User: What is the target?

Model: It is a DUF7344 domain-containing protein from Halopelagius, possibly just one domain of it. The binder is a 70-residue minibinder.

User: Here are the sequences.

Target: MAAKEGGNWFDGAFGDYFAVLGEEHRDAVVEILADEGSSVGLSELAERVAAETRGVSLDGLPASDVERVELSLHHNHLPKLDEAGVVAYASGEKHVAPTDDTEAADDLVGSDHPFSTV

Starting binder: MRVELELIDADRNRDGDFELFFLVSRVVDGEREERRVFYYNATTGEGYLDYEDYDEEVYELAERIAEALL

Backbone model:
């Protein structure tokens, strides 16, 4: 049964990915961590997510934009990704690590997969 | 002295609730004091202020902002 988009999609762990993926900041976090393969500090992650979502280089990025992204990651996005098991967020130490599920989530985000289009 | 709320993020949780994240600033004599993040669930009316006891004024402002967004 458990085909890629099969019958337990909304009731299982796959539904958890759907609930957190498809949002631009969370997608960027997943891509960055999958590429790094190791922990990234919150401040660095915020800079990279801000740059990716705004489509600019780090040099062109206002500090206030980075601050807003950092707050959104800390209070909203990282807790949701952590709860879904897609990342491991150590909120007290403010660093984010990939999990066994990070690469699978990245495959859903990073491809022109039917999942990512609609 | 006044309180300023800046909306920094809006999202939905798994139940479909509308969630708002505010940066709360207190301005005293033109100087901005320590800023904190306030979570407000616009669907349930629940909120959480990071660190300090919540202030009724903050909830009232958040509700008004949420209504303006709808």
């Amino acid at each position: 049964m458990a085909a890629k988009e099969g019958g337990n999609w909304f009731d299982g762990a796959f539904g958890d990915y759907f609930a957190v993926l498809g949002e631009e900041h969370r997608d960027a976090v997943v891509e960055i961590l999958a590429d790094e393969g190791s922990s990234v500090g919150l401040s660095e992650l915020a800079e990279r997510v801000a740059a990716e979502t705004r489509g600019v280089s780090l040099d062109g990025l206002p500090a206030s934009d980075v601050e807003r992204v950092e707050l959104s990651l800390h209070h909203n996005h990282l807790p949701k990704l952590d709860e879904a098991g897609v990342v491991a967020y150590a909120s007290g130490e403010k660093h984010v690590a990939p999990t066994d599920d990070t690469e699978a989530a990245d495959d859903l985000v990073g491809s022109d997969h039917p999942f990512s289009t609609v | 002295m006044r309180v300023e709320l800046e909306l920094i993020d809006a999202d939905r949780n798994r139940d479909g609730d509308f969630e708002l994240f505010f940066l709360v600033s207190r301005v005293v004599d033109g100087e901005r004091e320590e800023r904190r993040v306030f979570y407000y669930n616009a669907t349930t009316g629940e909120g959480y202020l990071d660190y300090e006891d919540y202030d009724e004024e903050v909830y009232e402002l958040a509700e008004r902002i949420a209504e303006a967004l709808l």

Where is the site?

Model: It is mostly helical. Target residues L71, S72, H75, N76 and H77 form its middle, with charged D16, R26, E67, R68 and K80 around them. The binder meets it mainly with its strands. All structures and binding effects here are computed, so however plausible, they remain unmeasured predictions.

User: What does the first trial, I8A+D9Y+E19Y on the binder, do?

Model: It ranks far worse than the start, with no reliable pose. In the starting binder's strands, I8 rests against target L71, D9 hydrogen-bonds to target N76 and H77, and E19 forms a salt bridge with target K80. Shrinking one side chain and removing two charges may each contribute.

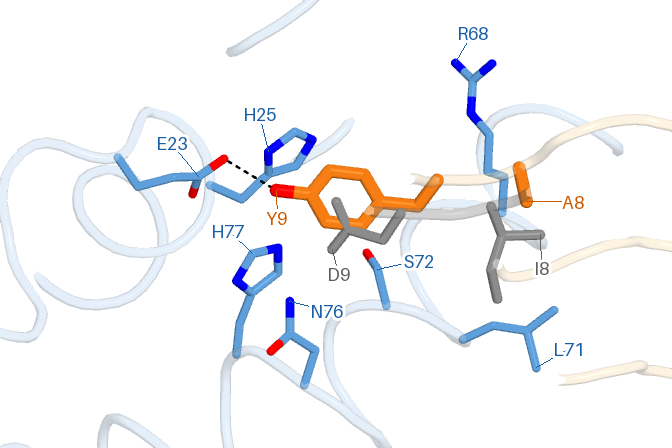
Binder mutations D9Y and I8A near target L71, N76 and H77, with old side chains gray, new ones orange and target residues blue. Throughout, dashed lines are the polar contacts of just the one model drawn; the text follows the consensus of the predictions, so the two can differ.

User: And L7R+I8L?

Model: It is predicted to be neutral, so the start stays. Binder R7 gains a backbone hydrogen bond to target R68. L8 lies against target R68 and L71 but lacks I8's backbone bond to S72. Gains and losses may cancel.

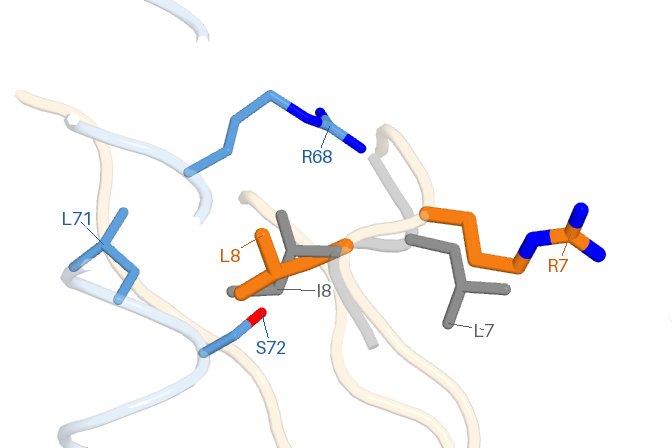
I8L and L7R beside target R68, L71 and S72.

User: What about A10I+F21W?

Model: This is predicted to be beneficial and becomes the best design so far. Binder position 10 has no lasting target contact either way. On strand 2, F21 touches target H75 and N76, while W21 touches only N76. The larger ring may fit well there, but neither mutation is tested alone.

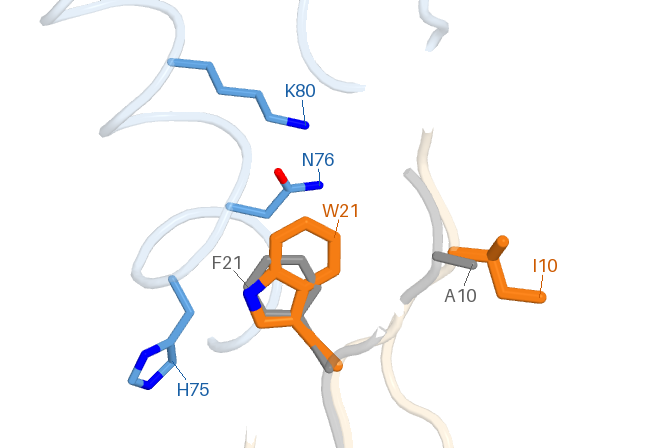
F21W and A10I with target H75, N76 and K80.

User: Building on that, R35P+F38A+Y59F?

Model: The modelled interaction gets much weaker, and no pose is trustworthy. Proline cannot keep the salt bridge from binder loop residue R35 to target E67. F38 and Y59 have no stable target contact, so any harm there might come through the binder's fold.

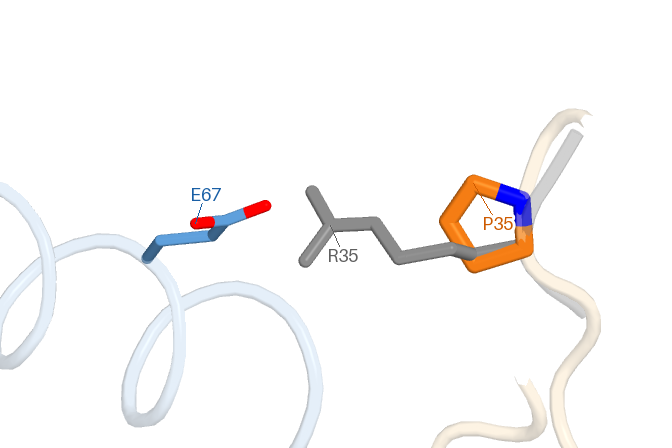
R35P overlaid on the earlier pose, near target E67.

User: How does D11H+E19L+R35K fare?

Model: It is predicted to be strongly deleterious, leaving the pose uncertain. Binder D11, on strand 1, forms salt bridges with target R26 and K80 and hydrogen-bonds to N76. Replacing both D11 and E19 removes K80's acidic partners, probably a bigger change than R35K, which keeps its charge.

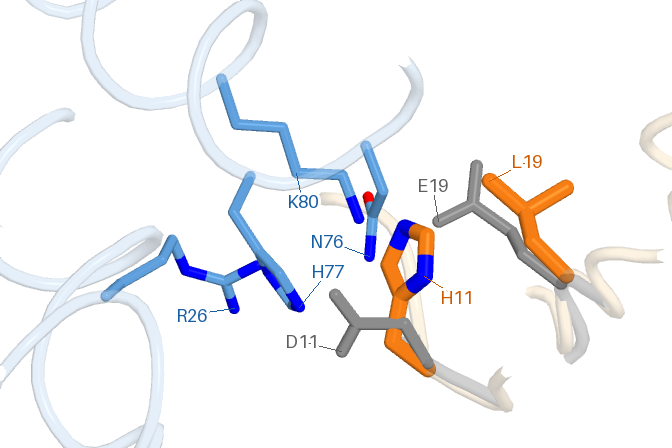
D11H and E19L overlaid on the earlier pose, near target R26, N76 and K80.

User: What happens with D9S+D11Q?

Model: It is expected to reduce affinity sharply, and the binder cannot be placed reliably. Serine and glutamine can still hydrogen-bond, but both are uncharged. Polarity alone seems insufficient where the two aspartates meet target R26, N76, H77 and K80.

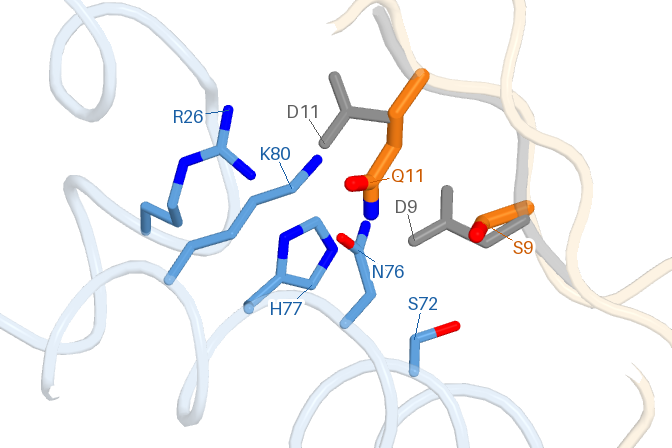
D11Q and D9S overlaid on the earlier pose, near target R26, N76, H77 and K80.

User: And D11Y+R12Y+L23M?

Model: This ranks far worse, without a dependable pose. Binder R12 only grazes target K80, and methionine keeps L23's hydrophobic character beside target L71. The likeliest cause is a bulky, neutral ring replacing D11 and its salt bridges.

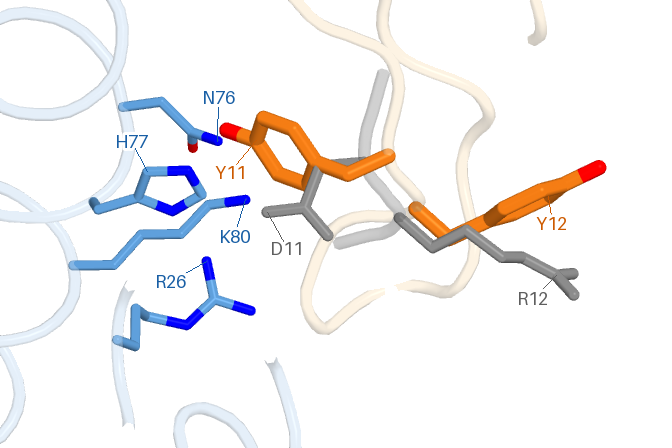
D11Y and R12Y overlaid on the earlier pose, near target R26, N76 and K80.

User: What does W21P+R35Y+Y39F do?

Model: It is predicted to destabilize the complex greatly. The binder takes a different pose: P21 still touches target N76, Y35 trades the E67 salt bridge for packing against target E67, R68 and L71, and F39 reaches H75. Proline lacks a backbone NH and may distort strand 2, outweighing the new contacts.

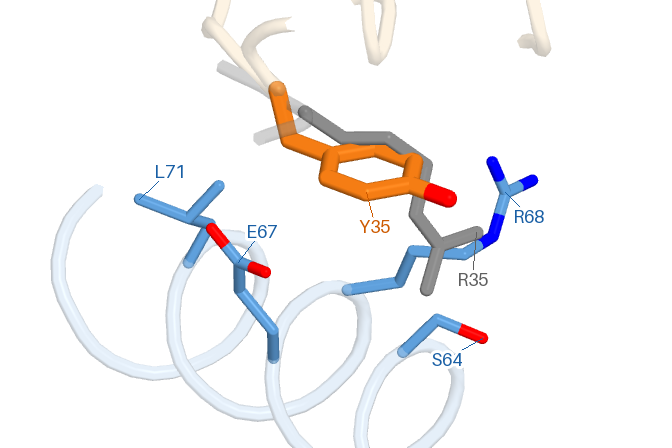
R35Y near target E67, R68 and L71, with the old binder overlaid on the new pose.

User: How about R14L+E19S?

Model: The modelled interaction gets weaker. In a binder loop, L14 keeps R14's contact with target A19 but loses the salt bridge to D16. S19 loses the one to target K80. A new backbone bond from binder R12 to K80 apparently cannot compensate.

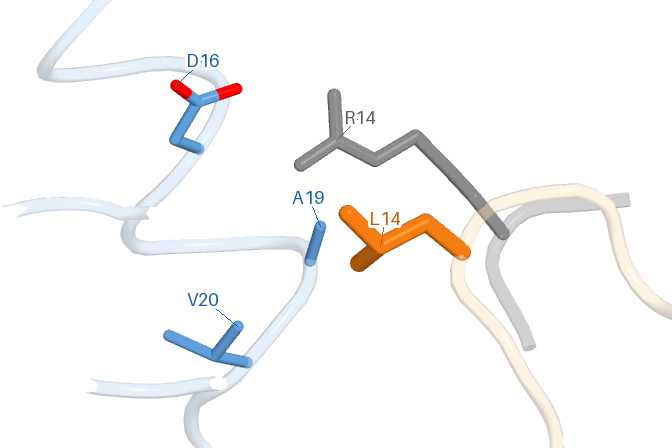
R14L beside target D16, A19 and V20.

User: And E6K+I8L+E19V?

Model: It ranks far worse, and no convincing pose emerges. Binder E6, on strand 1, pairs with target R68, so lysine would put like charges together. Valine cannot replace E19's bridge to K80. Since I8L was part of a neutral trial, the charge changes are the likelier causes.

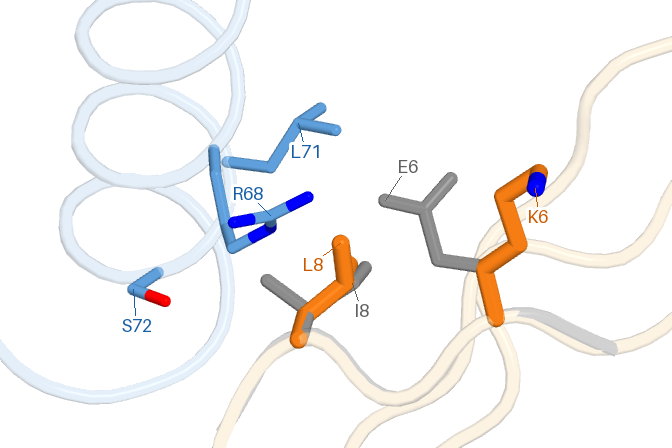
I8L and E6K overlaid on the earlier pose, near target R68, L71 and S72.

User: What of D9A+R35Y+V37I?

Model: This is expected to reduce affinity. Binder A9 touches target N76 but loses the hydrogen bonds to N76 and H77, and Y35 loses the E67 bridge. On strand 4, I37 adds target L71 to its H75 contact, and binder Y51 also engages H75. These gains seem not to repay the polar losses.

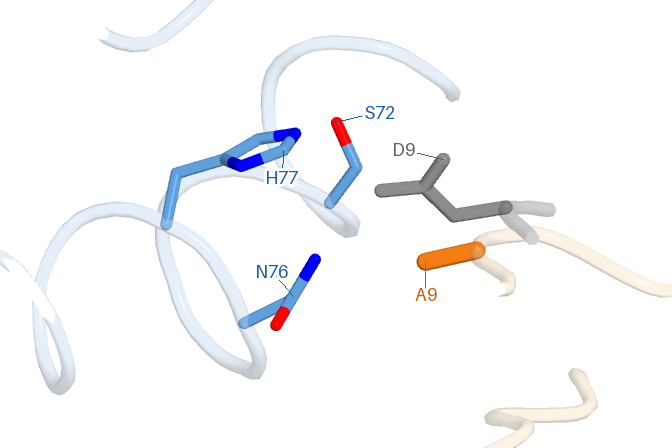
D9A beside target S72, N76 and H77.

User: How does I8Q+L23A+D50E do?

Model: It is predicted to be highly deleterious, with the pose unresolved. Binder I8 and L23 both cover target L71, which a polar glutamine and a small alanine would probably shield poorly. D50, in a loop, only brushes target H75.

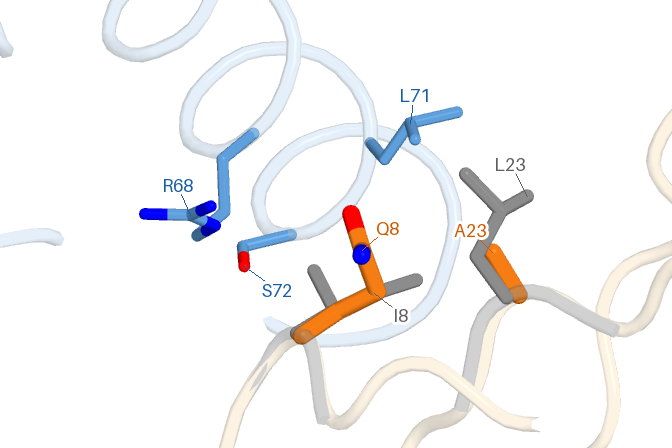
I8Q and L23A overlaid on the earlier pose, near target R68, L71 and S72.

User: What about D9W+D11E+R14L?

Model: The modelled interaction becomes far weaker, with no credible placement. Tryptophan puts a large ring where binder D9 hydrogen-bonds to target N76 and H77, and leucine cannot pair with target D16. D11E keeps the charge but adds length, and its own effect cannot be separated.

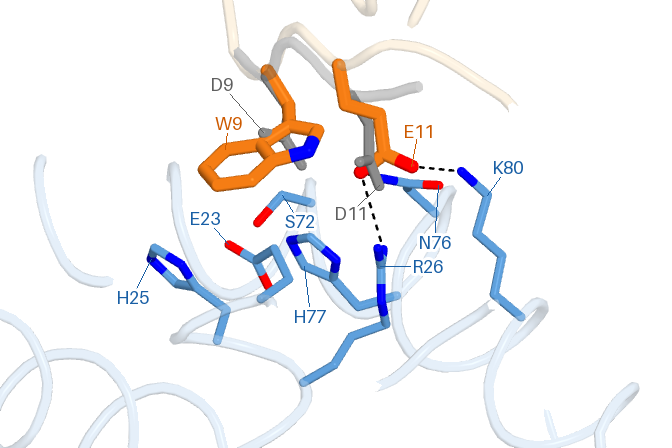
D11E and D9W near target R26, N76, H77 and K80.

User: And R12V+R14K?

Model: It ranks about the same and is not kept. Binder V12 grazes target K80, as R12 does. K14 loses the D16 salt bridge and only skims target A19. That bridge therefore looks dispensable, which points to E19S as the costlier half of R14L+E19S.

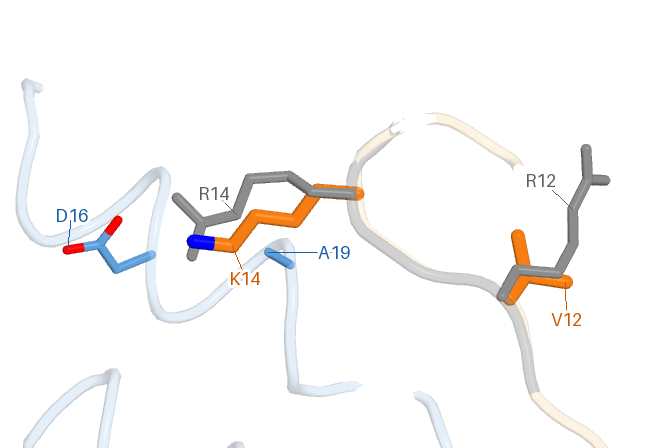
R14K and R12V with target D16 and A19.

User: What does I8L+S25Y+D53G do?

Model: It is predicted to stabilize the complex and becomes the best design so far. Binder L8 keeps target R68 and L71 but gives up S72. Binder L7 gains a backbone bond to R68, while L23 loosens from L71. Positions 25 and 53 make no persistent target contact, and no single mutation can be credited.

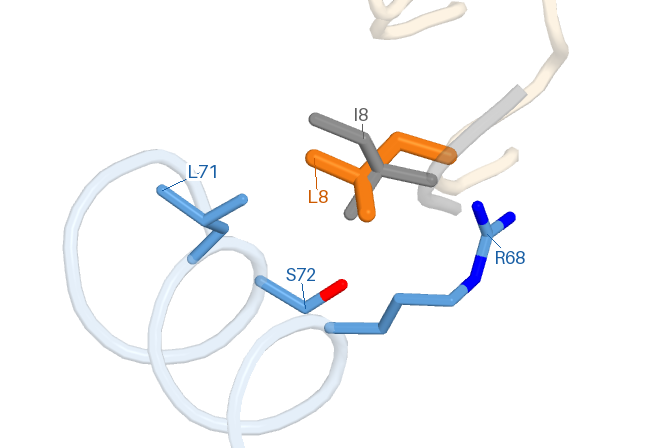
I8L beside target R68, L71 and S72.

User: From there, D15Y+G45R?

Model: This is predicted to be neutral and is not carried forward. Neither the binder's loop position 15 nor position 45 on strand 5 engages the target before or after, which may explain the tolerance.

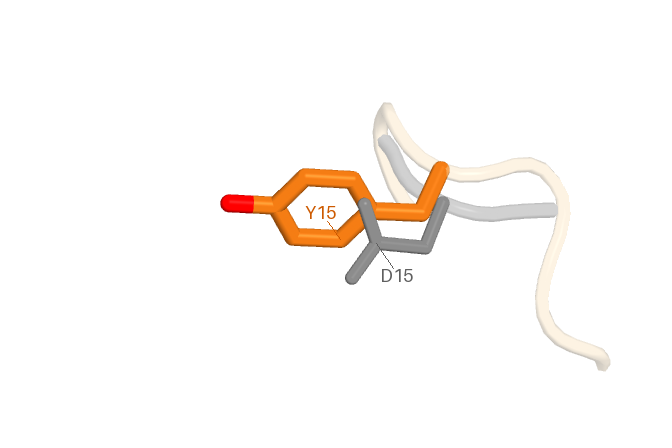
D15Y, with no target residue close enough to draw.

User: How about M1P+V24A+E31R?

Model: It is expected to enhance affinity and becomes the best design so far. None of these binder positions holds a contact with the target. Elsewhere, binder D9 loses a hydrogen bond to target S72 and sits near the like-charged E23, so the contacts do not explain the gain.

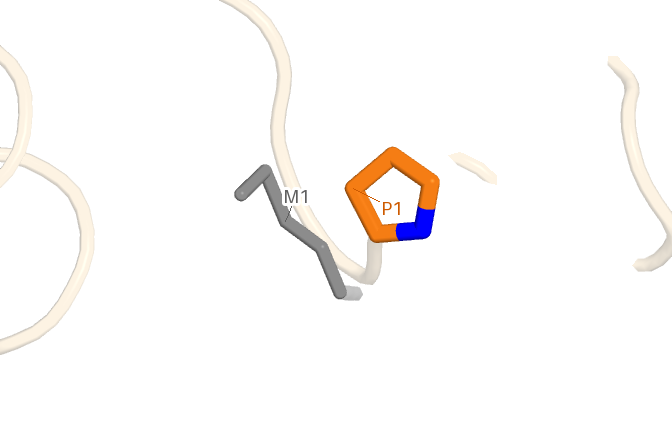
M1P, with no target residue close enough to draw.

User: And D11F+L23M+R35K?

Model: It ranks far worse, and the pose is indeterminate. Binder L23 now only grazes target R68 and L71, and lysine keeps R35's charge. Phenylalanine can make none of D11's polar bonds to target R26, N76 and K80, making it the main suspect.

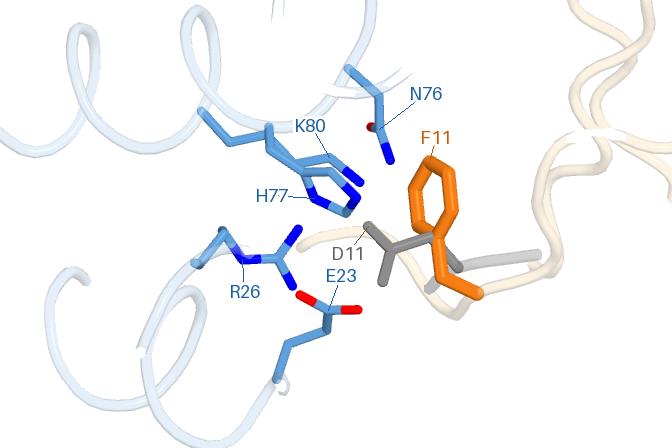
D11F overlaid on the earlier pose, near target R26, N76 and K80.

User: Which design is best overall?

Model: The one carrying A10I+F21W, I8L+S25Y+D53G and M1P+V24A+E31R. It ranks far better than the start, and its interface is predicted with confidence.

Final binder: PRVELELLDIDRNRDGDFELWFLAYRVVDGRREERRVFYYNATTGEGYLDYEGYDEEVYELAERIAEALL

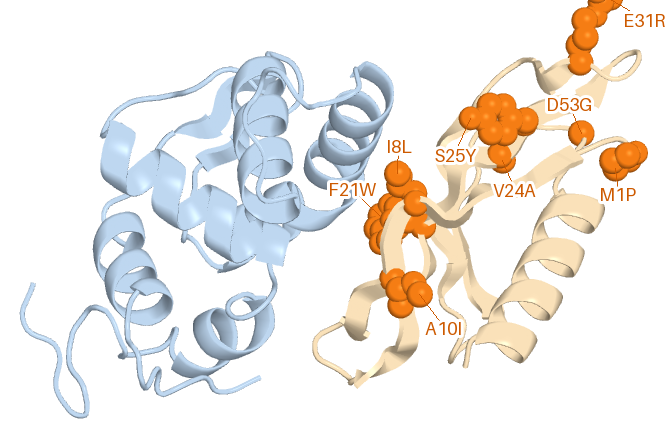
The final complex, with the target pale blue, the binder pale orange and side chains that differ from the start as orange spheres.

User: What does this target want from a binder?

Model: The predictions favor acidic side chains around a hydrophobic patch. Binder D11 pairs with target R26 and K80 and bonds to N76, D9 bonds to N76 and H77, E19 pairs with K80, and E6 with R68. Binder R35 supplies a positive partner for target E67. Every trial changing one of these ranks worse, though always with other mutations present.

For packing, the predictions favor leucine or isoleucine at binder position 8 against target L71, and valine at 37 against H75. An aromatic ring suits position 21, where the final W21 touches target H75 and N76 and hydrogen-bonds to N76. Binder positions 12, 14, 15 and 45 look more forgiving.

They disfavor removing or reversing the interface's acidic charges, putting bulky rings at 9 or 11, placing small or polar residues against target L71, and introducing proline into strand 2.